Minibinder mutations against a zinicin-like metallopeptidase

The target was a zinicin-like metallopeptidase from Actinomycetota, possibly a single domain of it.

Target sequence: MAIFGERARSRHGRGPRSNPRGVSSIHSMDRNRLFVDSAQDVMAYLMETRPDLMTGLRVDMALLPAGDIPLGGDGRWSISRPKRHVIVYRLPIERLTRLHKQDDWHRRNNIETTVIEAIADLLAMDPYDLAPGRYFPHA

Starting binder sequence: MSVPILTPEQARRFFLAFMAAVERADPARFRVRLSYDPATGTVRLRNGDGLEGEMPAEVFLANVREYRRRR

Computed backbone of the complex, before any changes:
């Protein structure tokens, strides 16, 4: 009885909520949060340092590409220059990192560098010129 | 379009609710849009569930920093 702590087995073992999909949903929630939080951090940085470039910029975040659209960054984003619009995709970004020992900083940095690269692609700029205080692709 | 600009107190509550909704989003409905309007100096956030809010850019920056500090 003490082995399960009661909270765990009552919820773990009886109902559909205890299946592996439930655990996967919890991990997905953490990944969504990290992705959006990291992208917002880049946007905050750029709004402070390059407000001139952020005019009319729209950044979308999605799980995977939809439809048959041209992709950049090894499938990690898509851009539309006439609309000043970029979409970054969480799963392709995660697929390109295999850090065995990952902390939040390295996971965030992978997301942040990708978002910076995507915006730089949209603006036809060098990412080092776009975000000199935040772009650390080799860290 | 005519989303009212949130006060700092409203923006904090909205931001936390918005991030909670992001955490719970099904993959099929996971979508976040962030746009910046330099004419009004505001940031607008919208998710795949239609939750939408607009706040001054400085207020957005403060919420982003505070949310990250809890890490």
């Amino acid at each position: 009885m003490a082995i399960f702590g009661e909270r765990a087995r009552s919820r773990h073992g009886r109902g559909p909520r205890s299946n592996p999909r439930g655990v996967s949903s919890i991990h997905s929630m953490d990944r969504n949060r990290l992705f959006v939080d990291s992208a917002q951090d880049v946007m905050a940085y750029l709004m402070e340092t390059r407000p001139d470039l952020m005019t009319g910029l729209r950044v979308d975040m999605a799980l995977l590409p939809a439809g048959d659209i041209p992709l950049g960054g090894d499938g990690r984003w898509s851009i539309s220059r006439p609309k000043r619009h970029v979409i970054v995709y969480r799963l392709p970004i995660e697929r390109l990192t295999r850090l065995h020992k990952q902390d939040d900083w390295h996971r965030r940095n992978n997301i942040e560098t990708t978002v910076i690269e995507a915006i730089a692609d949209l603006l036809a700029m060098d990412p080092y010129d776009l975000a000199p205080g935040r772009y650390f692709p080799h860290a | 379009m005519s989303v009212p600009i949130l006060t700092p107190e409203q923006a904090r509550r909205f931001f936390l609710a918005f991030m909670a909704a992001v955490e719970r989003a099904d993959p099929a409905r996971f979508r976040v849009r962030l746009s910046y309007d330099p004419a009004t100096g505001t940031v607008r956030l919208r998710n795949g569930d239609g939750l939408e809010g607009e706040m001054p850019a400085e207020v957005f920056l403060a919420n982003v920093r505070e949310y990250r500090r809890r890490r």

All structures and binding effects described here were computed, and none was measured.

The first design carried L34I/R71Q, and predicted binding was stronger than for the starting binder. On the binder's first strand, I34 kept the leucine's backbone hydrogen bond with target V59 and its contact with M43, and also reached target Q40 and M61. At the binder's C-terminus, R71 had sat near the similarly charged target R33, whereas Q71 hydrogen-bonded to it and touched target M29. Better packing or relief of repulsion could have been responsible, as neither mutation was tried alone. This design became the incumbent.

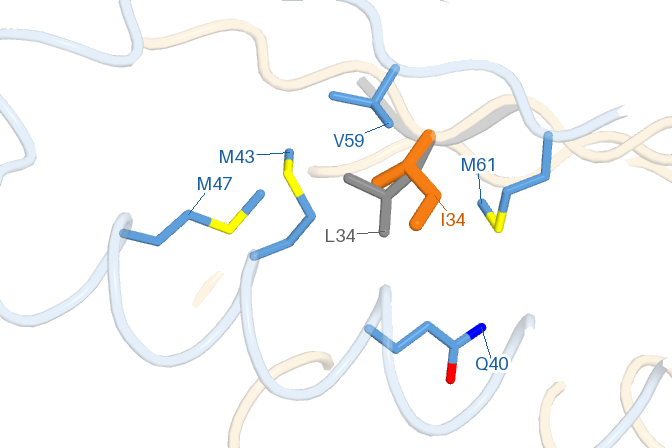
L34I beside target Q40, M43, V59 and M61, with the old side chain gray, the new one orange and target residues blue. Here and below, any dashes link polar atoms that lie close in one sampled model; the text goes by what most predictions agree on, which may be fewer bonds.

Y67F, in the binder's second helix, left computed binding about level. The tyrosine had hydrogen-bonded to target R33 and lain against D37, while phenylalanine simply packed against both. The hydroxyl seemed dispensable, but the incumbent stayed.

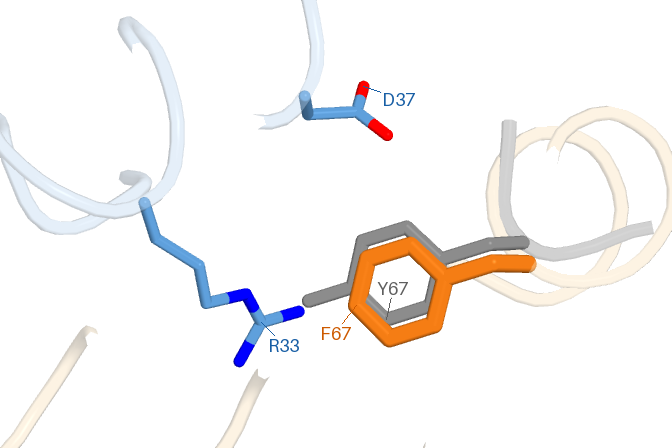
Y67F with target R33 and D37.

M19V/R68Y was expected to be a much weaker binder and was dropped. In the binder's first helix, M19 had rested on target V36 and D37, but the shorter valine made no lasting contact. In the second helix, R68 had formed a salt bridge with target D41. Tyrosine only packed there, though it hydrogen-bonded to target R108. Binder V64 also lost touch with D41. Either mutation could have contributed.

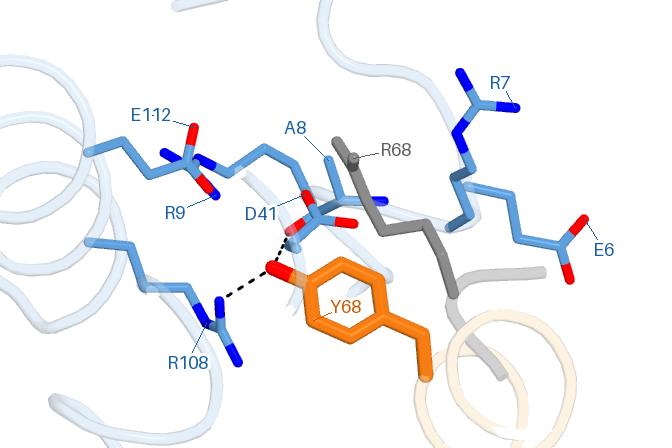
R68Y with nearby target residues, including D41, R108 and E112.

With E23L, computed binding went down, so the incumbent stood. This first-helix glutamate had made a salt bridge with target R33 while lying close to the acidic target D30. Leucine packed against target M29 and R33 instead, and a purely hydrophobic side chain probably suited these charged surroundings poorly.

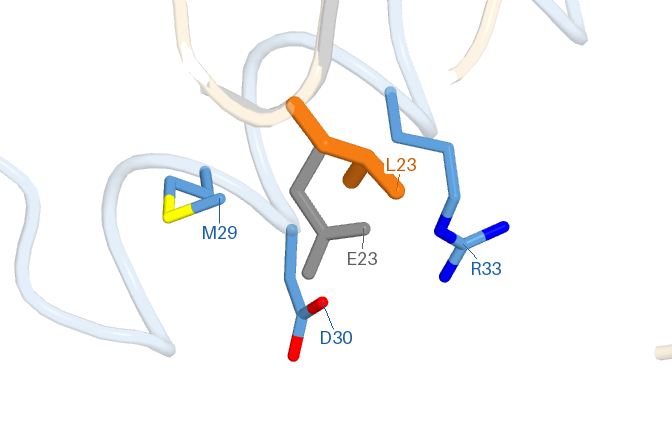
E23L with target M29, D30 and R33.

R68L on its own was expected to hurt badly and was not kept. Leucine lay against target D37 and D41 but could not form arginine's salt bridge with D41. Binder M19 also lost its contact with target D37, and binder Y36 its backbone bond with target L57. The arginine appeared valuable despite the positive target R108 and R134 nearby.

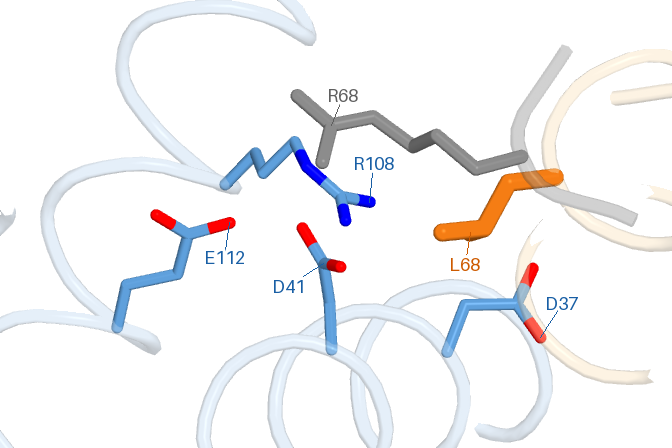
R68L with target D37, D41, R108 and E112.

For R68E, predicted binding was far weaker, and the design was discarded. No reliable bound arrangement emerged, so its contacts could not be read. Glutamate would presumably repel target D41, arginine's former partner. Together with the tyrosine and leucine variants, this suggested a need for positive charge at this position.

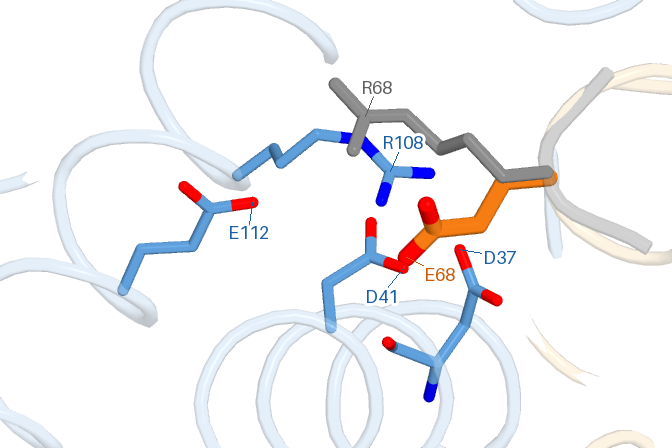
R68E laid onto the incumbent's pose, with target D37, D41, R108 and E112.

E23Q made no real difference to computed binding and was not adopted. Glutamine still packed against target D30 and R33, giving up the salt bridge with R33 but also the charge repulsion with D30. Given the leucine result, polarity seemed to matter more here than charge.

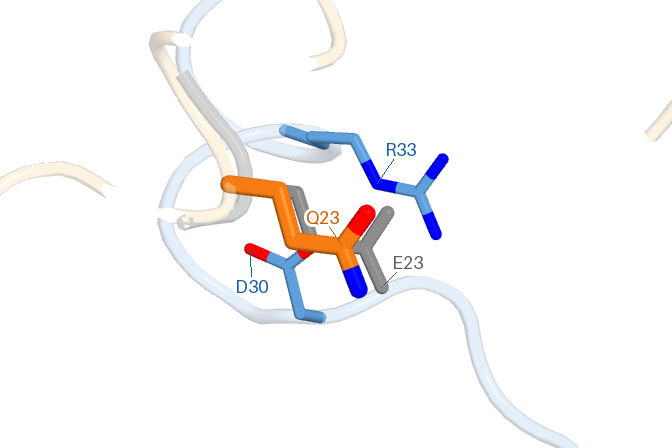
E23Q with target D30 and R33.

S35E, on the binder's first strand, was expected neither to help nor to hurt, and serine was retained. Both side chains lay against target R58. The glutamate formed no salt bridge with it, which may be why the opposite charge brought no benefit.

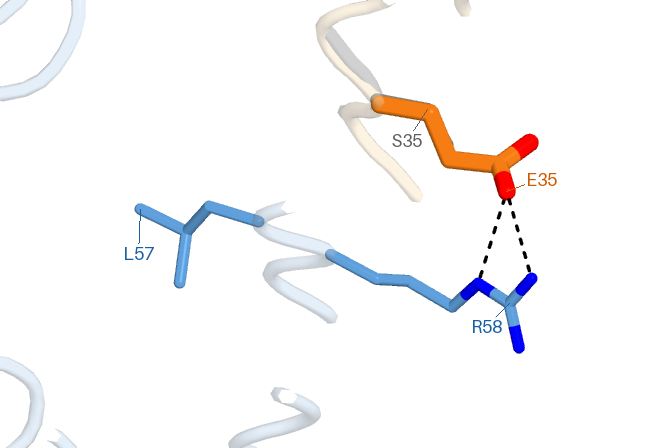
S35E with target L57 and R58.

F60W was expected to be a stronger binder. In the binder's second helix, phenylalanine had contacted target Q40 and M47. Tryptophan kept these, extended to target M43 and A44, and hydrogen-bonded to Q40. Its larger ring system, with an NH to donate, probably suited this mostly hydrophobic helical surface with a polar edge. Elsewhere, the backbone of binder V22 and A25 gained hydrogen bonds to target N32, while binder V43 lost contact with target M47. F60W joined L34I/R71Q in the new incumbent.

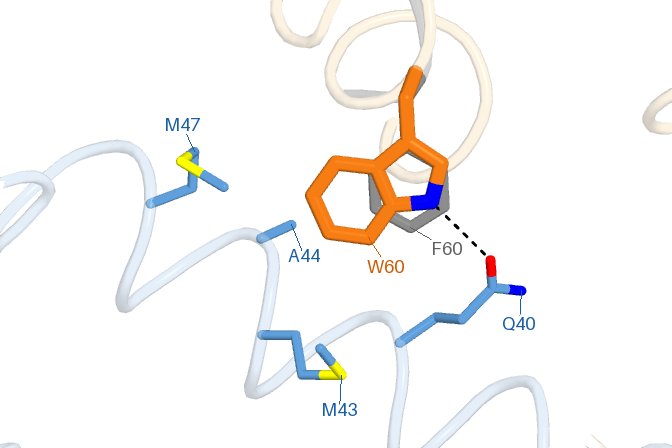
F60W with target Q40, M43, A44 and M47.

After P38K, computed binding stayed about the same, and the incumbent was unchanged. In the loop following the binder's first strand, lysine touched target T55 as proline had, and found no charged partner. The backbone bonds to target N32 disappeared without evident cost, suggesting that they were not the main benefit of W60.

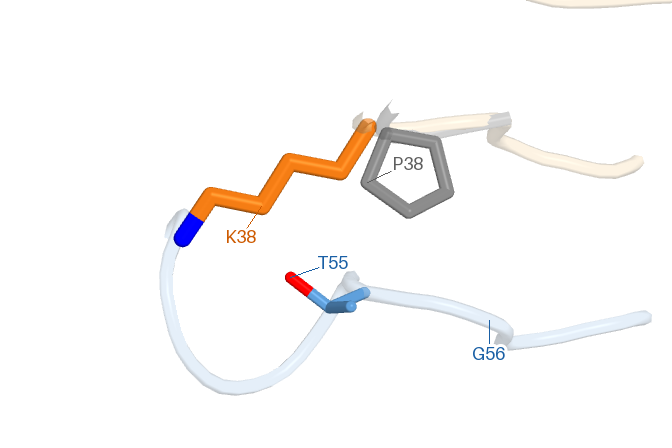
P38K with target T55 and G56.

With V32N, computed binding went down sharply, and the mutation was rejected. This first-strand valine had packed against target V36 and M61 and shared a backbone hydrogen bond with M61. The variant could not be placed on the target with confidence. A likely explanation was that asparagine, polar and less suited to strands, disrupted both the hydrophobic packing and the strand pairing.

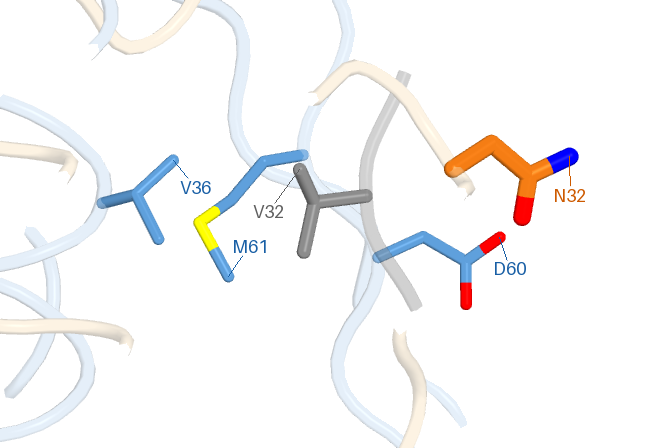
V32N laid onto the incumbent's pose, with target V36, D60 and M61.

P27Y/Y36F was expected to bind about as well as the incumbent and did not replace it. Binder P27, in a loop, had only grazed the target, while tyrosine lay against target L63 and L64. On the first strand, F36 preserved Y36's backbone bonds with target G56 and L57 and its packing on M47, M54 and T55, adding packing on M43 and L57. Binder E23, F30 and R31 each lost some contact, perhaps offsetting the gains.

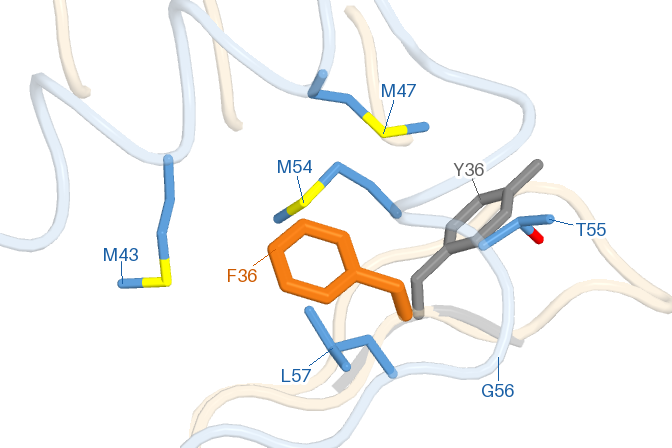
Y36F with target M43, M47, M54, T55, G56 and L57.

Predicted binding was essentially unchanged by A57V, which was not carried forward. Alanine, in the binder's second helix, had no persistent target contact, and valine reached target M47. That methionine was already covered by binder Y36, W60 and L61, so more packing may have added little. Y36 also lost its backbone bond with target G56.

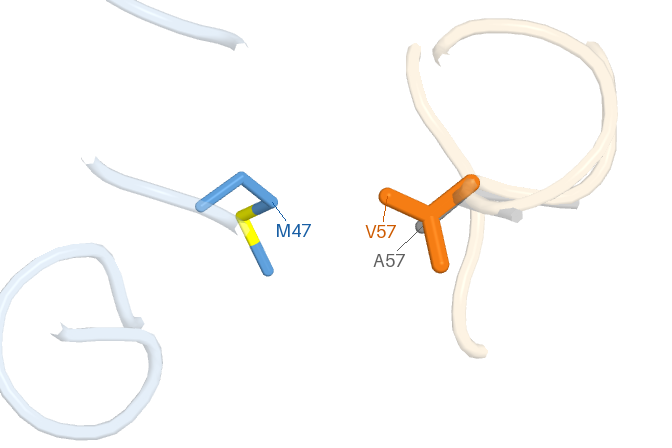
A57V with target M47.

E23Q, now in the incumbent containing W60, again left computed binding where it was and was set aside. Glutamine lost the salt bridge with target R33 but still lay against it, and touched target M29 in place of D30. This supported the view that a neutral polar residue sufficed.

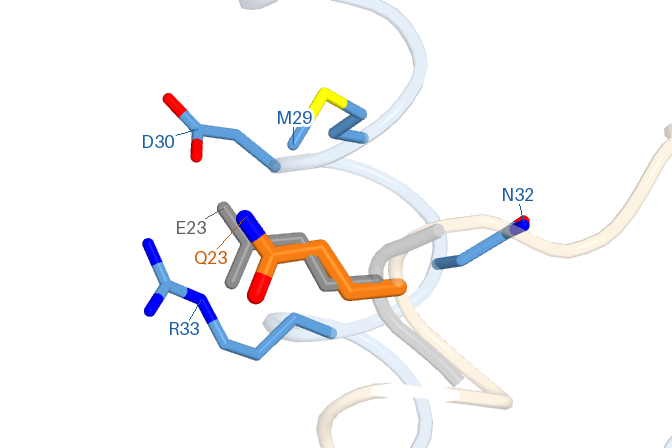
E23Q with target M29, D30, N32 and R33.

F30M/R65I was expected to hurt and was not retained. From the loop before the binder's first strand, F30 had nestled among target N32, F35, V36, M61, A62, L63 and R90. Methionine held on to only N32, F35 and A62. In the second helix, R65 had formed salt bridges with target D41 and E48, whereas isoleucine merely brushed E48. Lost aromatic packing and lost charge pairing were both plausible causes and could not be separated.

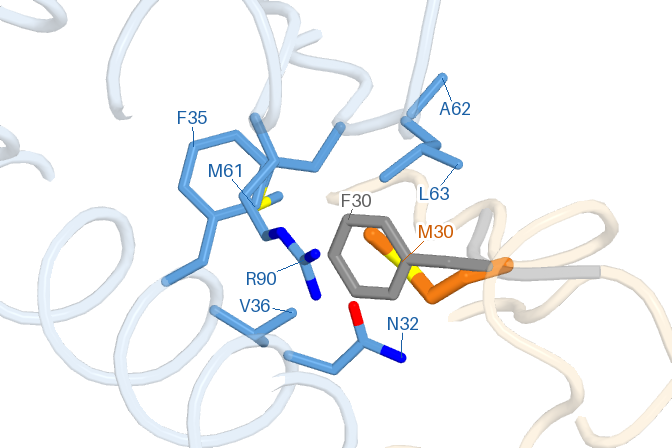
F30M with target N32, F35, V36, M61, A62, L63 and R90.

R31Y/R33K produced no clear shift in predicted binding, and the incumbent remained. These first-strand arginines had formed salt bridges with target D60. Y31 instead hydrogen-bonded to target R58 and D60, while K33 still packed against them, close to R58's positive charge but without a salt bridge. The new hydrogen bonds may have compensated.

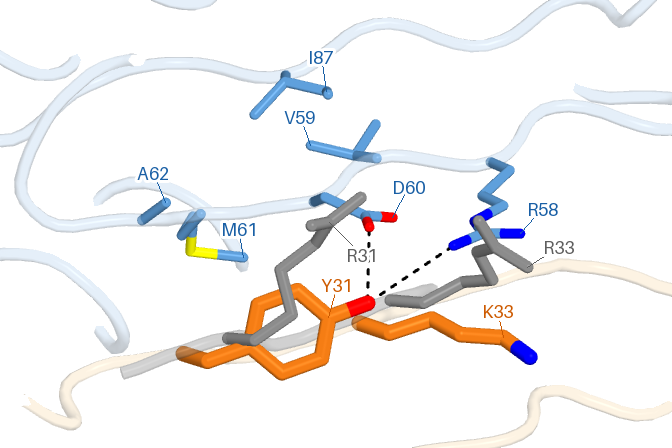
R31Y/R33K with nearby target residues, including R58, D60 and A62.

The best design overall carried L34I/F60W/R71Q and was expected to be a much stronger binder than the starting one, with a confidently modelled interface.

Final binder sequence: MSVPILTPEQARRFFLAFMAAVERADPARFRVRISYDPATGTVRLRNGDGLEGEMPAEVWLANVREYRRRQ

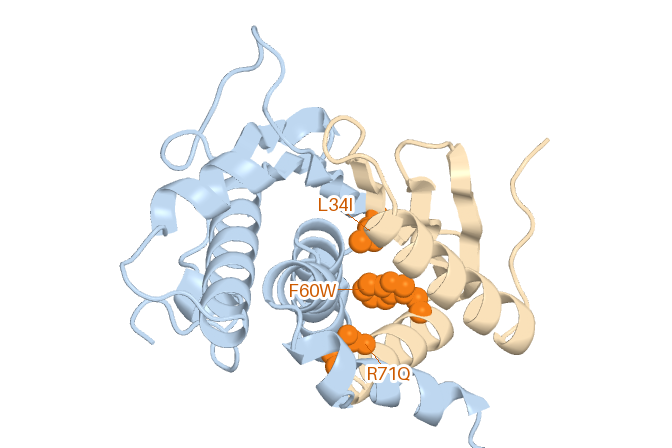
The final complex, with the target pale blue, the binder pale orange and side chains that differ from the start as orange spheres.

The predictions favored a binder strand paired with target G56 to M61, with hydrophobic side chains at binder 32 and 34 against target V36, M43 and M61, and an aromatic at 36 near M47 and M54. They preferred tryptophan to phenylalanine at binder 60, covering target Q40 to M47. They also favored arginine at binder 68, near target D41 and R108, although in the final model the salt bridge with D41 came from binder R65 and not R68. Near target R33, glutamate or glutamine suited binder 23, and glutamine at 71 was part of an improved pair.

The changes to avoid, by these predictions, were asparagine at binder 32, leucine at 23, and leucine or glutamate at 68. Keeping binder M19, F30 and R65 looked prudent, though each was changed only alongside another mutation. The substitutions tried at binder 27, 31, 33, 35, 36, 38, 57 and 67 were tolerated but brought no predicted gain.